Client: The target is a periplasmic heavy metal sensor from Alphaproteobacteria.

Target sequence: MTEDQRTRVQELHAAMQAEAIPLGERLITQETDLDRQFATKAVTPVSLQAATAEIGATQAALRLAHLRYHLSTLDVLTPEQGRRYGELRGYQASGGHGHGHKGHH

Starting nanobody: EVQLVESGGGLVQTGDSLRLSCAASGSIFDDFLYAWFRQAPGKQRELVARVFGVTPPKYADFAKVRFTISRDTAKQTVYLQMSSLRPEDTAVYYCAVLGDYDLYWGQGTQVTVSS

Predicted starting complex, target first:
Amino acid sequence: MTEDQRTRVQELHAAMQAEAIPLGERLITQETDLDRQFATKAVTPVSLQAATAEIGATQAALRLAHLRYHLSTLDVLTPEQGRRYGELRGYQASGGHGHGHKGHH
Amino acid sequence: EVQLVESGGGLVQTGDSLRLSCAASGSIFDDFLYAWFRQAPGKQRELVARVFGVTPPKYADFAKVRFTISRDTAKQTVYLQMSSLRPEDTAVYYCAVLGDYDLYWGQGTQVTVSS
Repeated sequence: MTEDQRTRVQELHAAMQAEAIPLGERLITQETDLDRQFATKAVTPVSLQAATAEIGATQAALRLAHLRYHLSTLDVLTPEQGRRYGELRGYQASGGHGHGHKGHH
Repeated sequence: EVQLVESGGGLVQTGDSLRLSCAASGSIFDDFLYAWFRQAPGKQRELVARVFGVTPPKYADFAKVRFTISRDTAKQTVYLQMSSLRPEDTAVYYCAVLGDYDLYWGQGTQVTVSS
């Protein structure tokens, strides 16, 4: 990468971090709270549905923050650099059929 | 997929120092959030320290003076240096990594501080 490209990507990364950090802390809190509900036998069908919905929403927001950063990074890079970047991050830009297993559990 | 293995726990005395290690493997990137949590018997799991990319680490109030989080990116390892240990620091310490949207936990390492 050129120095100009490196600076632009670093700015995009910092913006993503500012968005992602509070979401990550929120997700950690939500997960540990659900674990506590099970450990204390306080969980009910209603509380479980609410907790999993909140966790799911937080995960979706995190994924959006990261994917937005990757999309913006691709706009800064040349096509060749963008193809290489996708390979390093584990995206299927070059193959389209890969594992589809990145982060799926 | 990310796997985390903590080590370095044990039985120590008040005032001792201890360094915990968390070896990370799998699809790990430098821009992931890395954290240490702890859970004492009967208490909720609580944040000890976290670091995200090149930003300054964040510490819980009880850890600000006595604990230091650091990374060795070449070894994909996260450390927690603990000093001036107290009996109230007795807990299972967990490493956590937040990837793009997945949260990964290690199995934990026990730290016991005797008076």

Consultant: Every structure and outcome here is a computed prediction rather than a measurement.

Client: Numbering sequentially along the nanobody, what do L33F in CDR1 and D100Y and L103Y in CDR3 do?

Consultant: The variant is computed to be unfavorable. Neither it nor the start has a reliable placement on the target, so contacts cannot explain why. The start remains the incumbent.

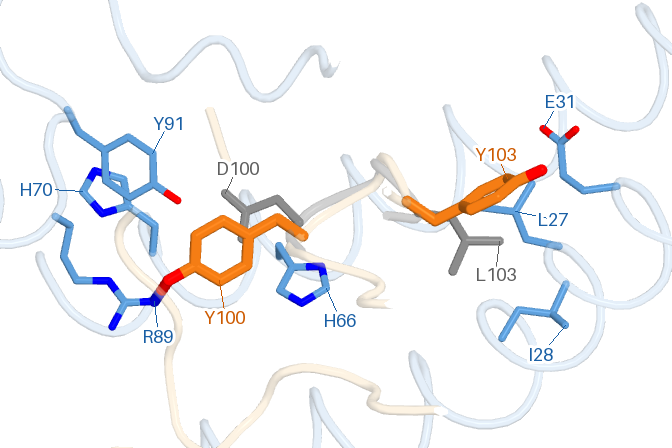
Binder edits D100Y and L103Y near target Ile28, Glu31 and His66, with old side chains gray, new ones orange and target residues blue. The close-ups each come from a single predicted structure, whose polar contacts are dashed; the text counts only contacts that most of the models share.

Client: What about F52A in CDR2, with D100G and D102R in CDR3?

Consultant: This set is computed to be favorable and becomes the incumbent. A credible pose emerges: Ala52 rests on target Ile21, Gly100 grazes target Leu62 and His66, and Arg102 has no consistent partner. Smaller residues may let the loops approach, though no edit can be credited alone.

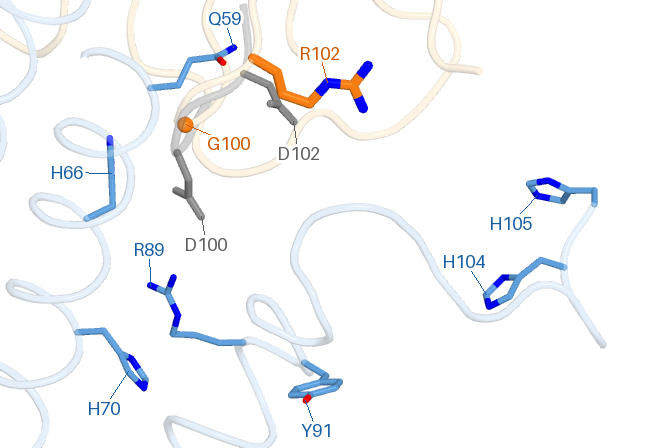
D100G and D102R, with target Gln59, His66 and Arg89.

Client: And Y101L in CDR3?

Consultant: That edit is computed to be unfavorable. Leucine touches target Leu62 and Arg63 as tyrosine does, but binder Asp30 loses its packing on target His66, and binder Leu33 on target Ile28. The substitution may disturb how CDR1 sits.

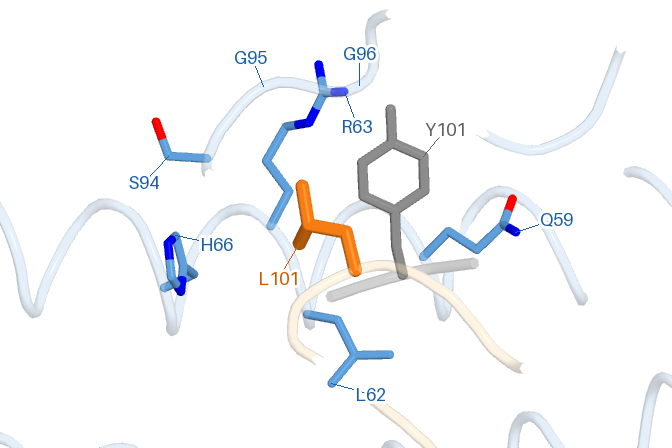
Y101L, with target Gln59, Leu62 and Arg63.

Client: How do F32W and L33V fare in CDR1?

Consultant: Together they are computed to be unfavorable, and the pose becomes uncertain. In the incumbent, Phe32 nestles against target Ala20, Ile21, Gly24 and His66, while Leu33 reaches target Ile28. Tryptophan could be too bulky, or valine too short.

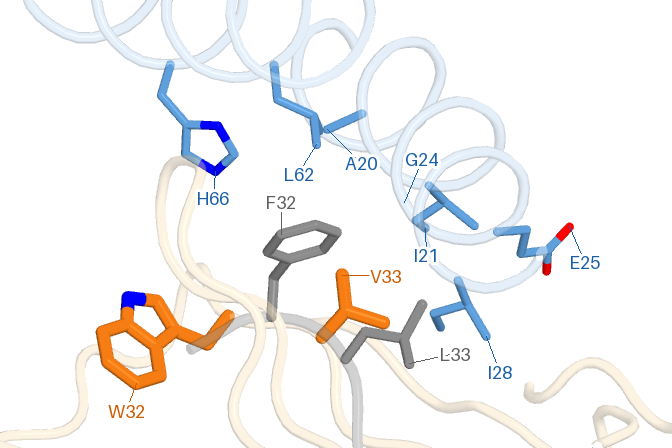
F32W and L33V, with target Ala20, Ile21, Gly24 and Ile28.

Client: Suppose we pair L33A with G100N?

Consultant: The result is computed to be strongly unfavorable, with no dependable pose. Alanine shortens the side chain that meets target Ile28, and asparagine adds polar bulk where glycine skims target Leu62 and His66. Either could be responsible.

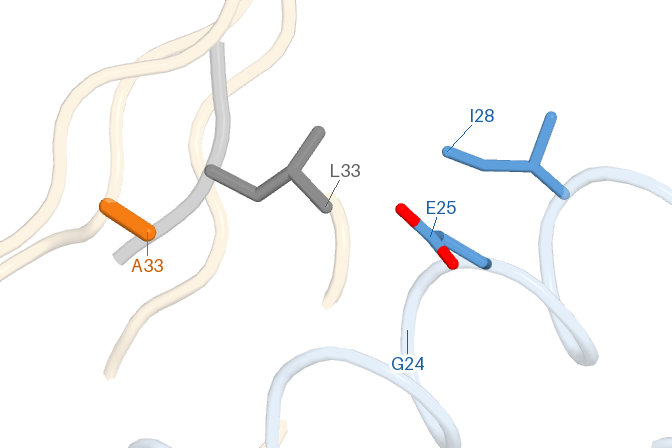
L33A, with target Gly24, Glu25 and Ile28.

Client: What does F29E do in CDR1?

Consultant: It is computed to be favorable and is carried forward. Phe29 only brushes target Arg89, and Glu29 only brushes target Lys102, Gly103 and His105. An acid may suit these basic surroundings, but such faint contacts do not establish the reason.

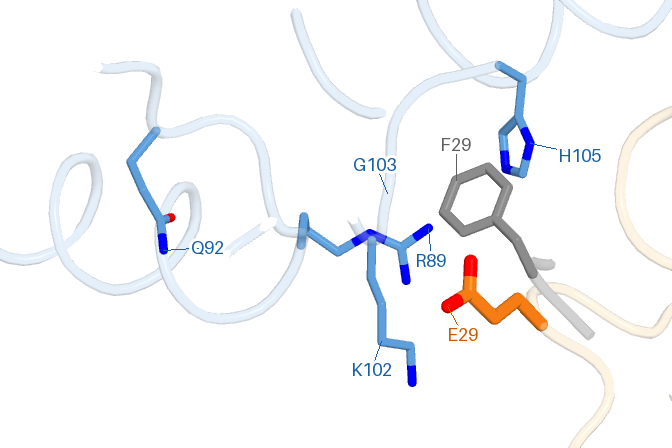
F29E, with target Arg89, Lys102 and His105.

Client: How about E29D, D30A and F32Y together?

Consultant: The combination is computed to be strongly unfavorable. Asp29 takes over Asp30's salt bridge to target Arg89, but Ala30 hardly reaches target His66. Tyr32 lies against target Gln17 and Ala20, giving up phenylalanine's contacts with Ile21, Gly24, Leu62 and His66. The replacement bridge apparently cannot offset the lost packing.

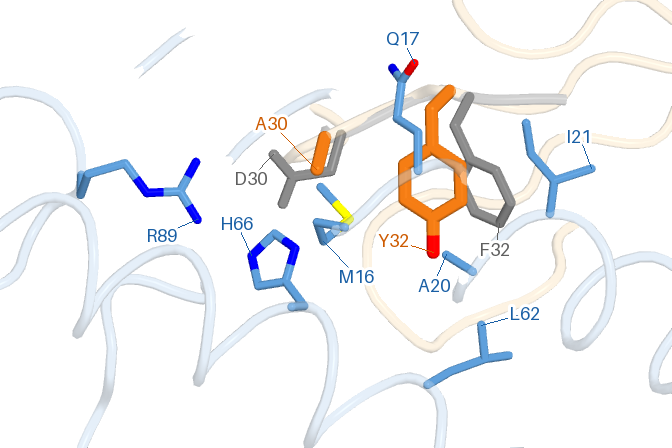
F32Y and D30A, with target Gln17, Ala20, His66 and Arg89.

Client: What happens with A52F and G100M?

Consultant: This pair is computed to be highly unfavorable, leaving no trustworthy pose. Both add bulk where small residues meet the target, Ala52 at its Ile21 and Gly100 near its Leu62 and His66. Crowding at either site is plausible.

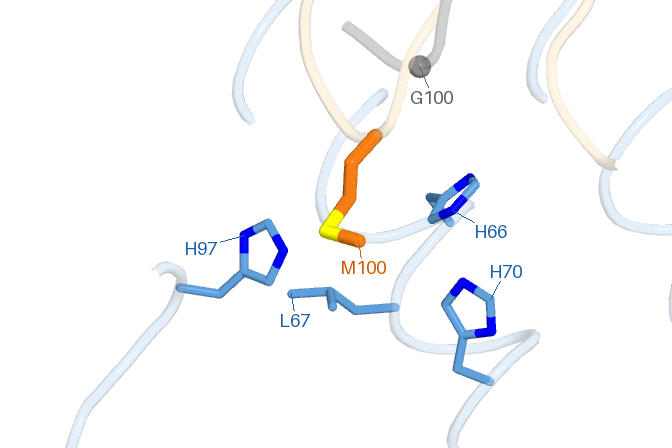
G100M, with target His66, Leu67 and His70.

Client: And D30Y with R102L?

Consultant: The variant is computed to be unfavorable. Tyr30 keeps contact with target His66 and hydrogen-bonds to target Arg89, but cannot form aspartate's salt bridge. Leu102 loses arginine's glancing touch on target His105, and binder Leu98 leaves target Ile28. The missing charge pair may matter.

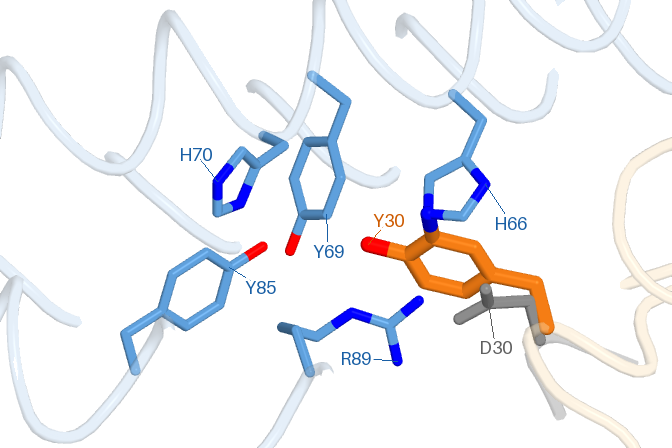
D30Y, with target His66 and Arg89.

Client: What does G53N bring to CDR2?

Consultant: An outcome computed to be unfavorable. Glycine lightly touches target Gln17 and Ile21, whereas asparagine hydrogen-bonds to Gln17. That bond may not repay the cost of shedding water or losing glycine's backbone freedom.

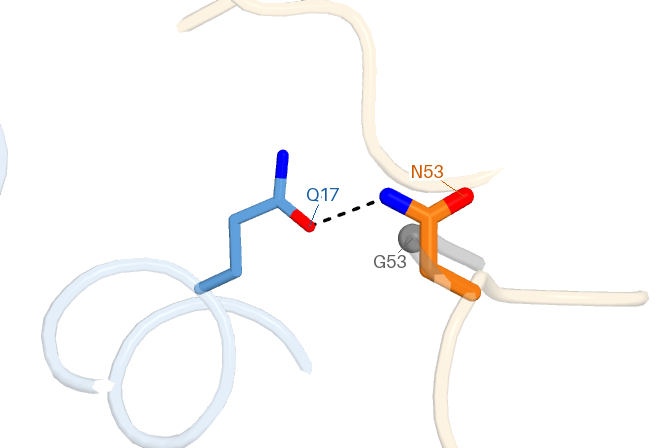
G53N, with target Gln17.

Client: How do L98R and L103F do in CDR3?

Consultant: They are computed to be strongly unfavorable, and no clear pose survives. Leu98 covers target Gly24 and Ile28, and Leu103 lies against target Ile28 and Glu31. Arginine on this largely nonpolar patch is a likely burden, though phenylalanine may contribute.

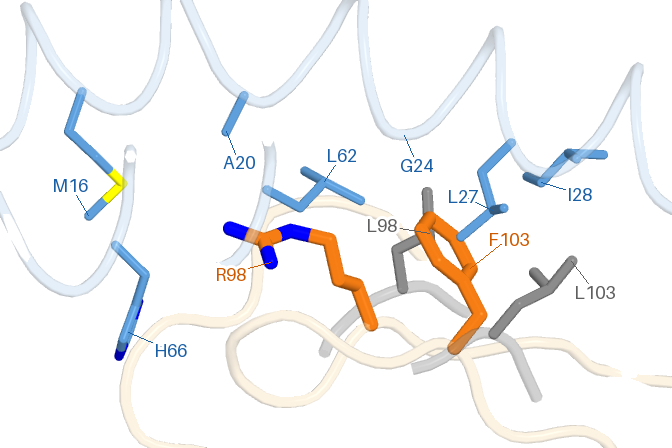
L103F and L98R, with target Gly24, Leu27 and Ile28.

Client: What about F32S alone?

Consultant: That edit is computed to be very unfavorable. Serine keeps none of the ring's packing on target Ala20, Ile21, Gly24, Leu62 and His66. The pose shifts, binder Asp30 loses its bridge to target Arg89, and binder Leu98 leaves target Ile28. Phe32 therefore appears to anchor the interface.

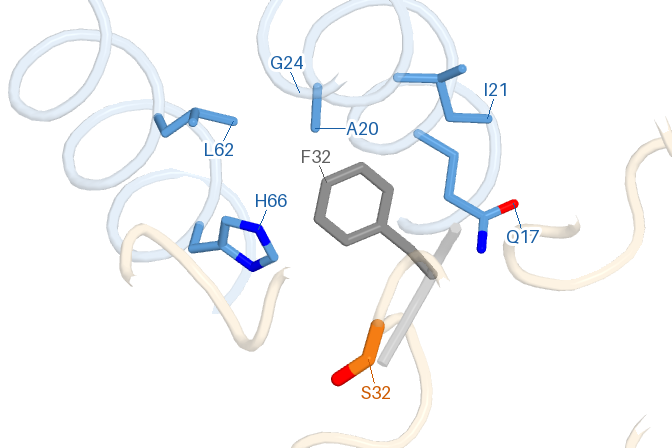
F32S, with target Ala20, Ile21, Gly24, Leu62 and His66.

Client: And if D30K comes with Y101W?

Consultant: The outcome is computed to be strongly unfavorable. Lys30 meets target His13 instead of His66 and Arg89, perhaps repelled by the arginine. Trp101 keeps target Arg63 but trades tyrosine's contacts with Gln59 and His105 for Leu62 and His66. Their separate effects are unclear.

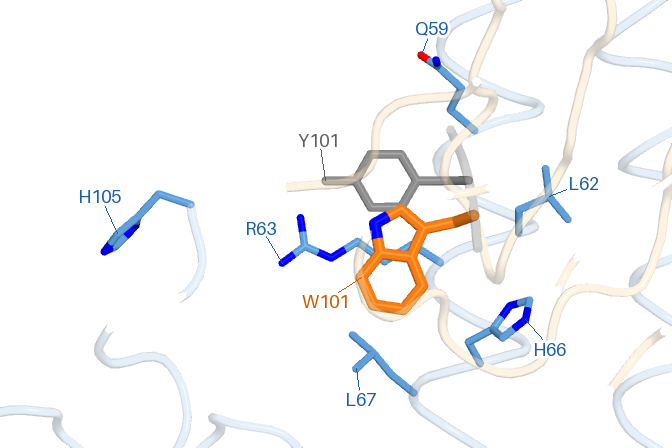
Y101W, with target Gln59, Leu62, Arg63 and His66.

Client: What of R50S in CDR2, with L98P and L103G?

Consultant: These edits are computed to be highly unfavorable, with no convincing placement. They remove Arg50's salt bridge to target Glu25 and both leucines that cover target Ile28. Proline may also distort CDR3.

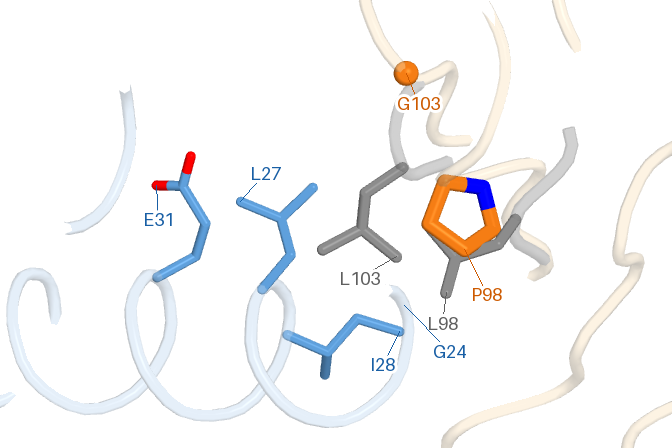
L98P and L103G, with target Gly24, Ile28 and Glu31.

Client: How does G100K with Y101W compare?

Consultant: It is computed to be strongly unfavorable. Lys100 goes beyond glycine's light touch, packing on target His66 and hydrogen-bonding to target Tyr91, but it sits near the like charge of target Arg89. Trp101 retains only target Arg63. Repulsion and lost packing could both contribute.

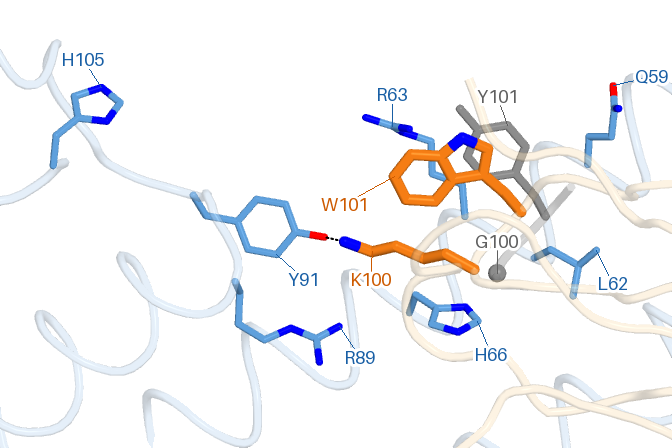
Y101W and G100K, with target Arg63, His66, Arg89 and Tyr91.

Client: And V54N in CDR2?

Consultant: The edit is computed to be about neutral, so the incumbent stays. Valine just grazes target Gln17 and asparagine has no lasting contact, consistent with a peripheral position.

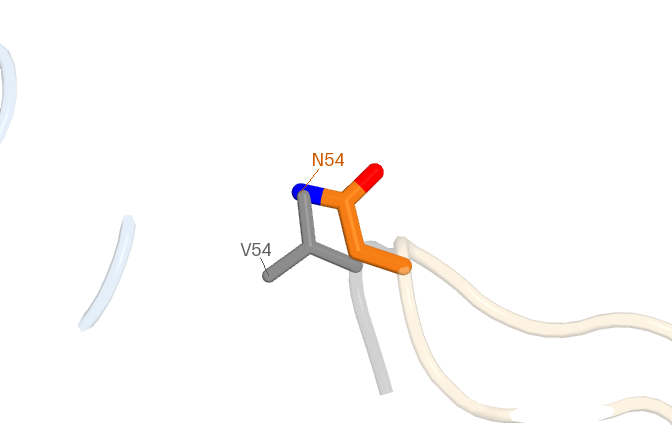
V54N, with no target residue close enough to draw.

Client: What do Y101D and R102L do?

Consultant: Together they are computed to be essentially neutral and are not kept. Asp101 preserves tyrosine's contacts with target Gln59 and Arg63, adds Leu62, and forms a salt bridge to Arg63. Both positions lose touch with target His105. Charge pairing may compensate for the missing ring.

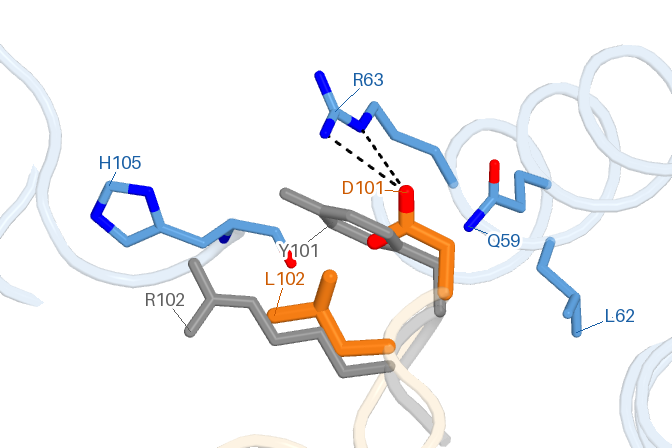
Y101D and R102L, with target Gln59, Leu62, Arg63 and His105.

Client: What about F32I, R50Y and Y101L?

Consultant: This variant is computed to be very unfavorable. Of phenylalanine's partners, Ile32 keeps only target Ile21. Tyr50 replaces the salt bridge to target Glu25 with a hydrogen bond and packing, while Leu101 holds only target Arg63. Nonpolar character alone seems a poor substitute for the original shapes and charge.

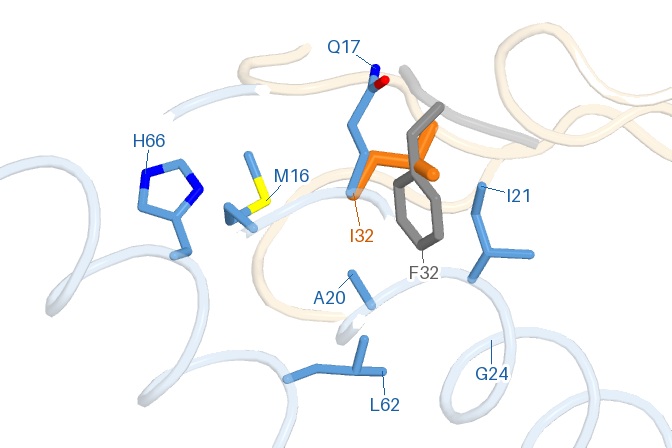
F32I, with target Ala20, Ile21, Gly24 and His66.

Client: And E29L with L98V?

Consultant: The pair is computed to be favorable and becomes the incumbent. Leu29 drops glutamate's faint contacts with the target's tail and finds no stable partner, so an acid there appears dispensable. Val98 keeps leucine's contacts with target Gly24 and Ile28, and binder Leu33 gains packing on target Gly24 and Glu25. The shorter valine may permit a closer fit, but neither edit is isolated.

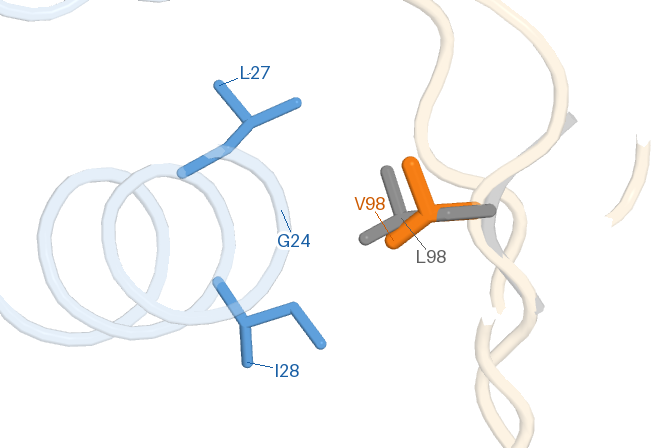
L98V, with target Gly24, Leu27 and Ile28.

Client: Which design is best overall?

Consultant: That variant, which differs from the start by F29L, F52A, L98V, D100G and D102R. It is computed to be far more favorable than the start, with moderate confidence in its interface.

Final sequence: EVQLVESGGGLVQTGDSLRLSCAASGSILDDFLYAWFRQAPGKQRELVARVAGVTPPKYADFAKVRFTISRDTAKQTVYLQMSSLRPEDTAVYYCAVVGGYRLYWGQGTQVTVSS

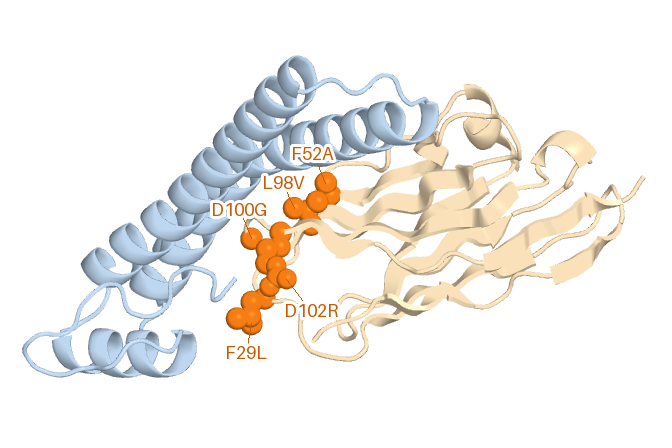
The final complex, with the target pale blue, the binder pale orange and side chains that differ from the start as orange spheres.

Client: What does this target want from a binder?

Consultant: The predictions favor nonpolar packing on its helices, flanked by matched charges. Binder Phe32 is the best-supported anchor, spanning target Ala20, Ile21, Gly24, Leu62 and His66. Binder Val98 and Leu103, with framework Phe37 and Trp105, cover target Ile28, while binder Leu33 lies on target Gly24 and Glu25 and framework Gln44 meets target Arg36.

They also favor an acid at binder position 30 for target Arg89, arginine at 50 for target Glu25, and small residues at 52, 53 and 100. Binder Tyr101 packs on target Gln59 and Arg63 and hydrogen-bonds to Gln59 through its backbone, although aspartate there is tolerated alongside R102L. Binder positions 29, 54 and 102 make little direct contact.

The predictions argue against replacing Phe32, putting leucine at 101, placing lysine near target Arg89, or bringing charge or proline onto the Ile28 patch. Most of these cautions come from combined edits, so they are less certain than the case for keeping Phe32.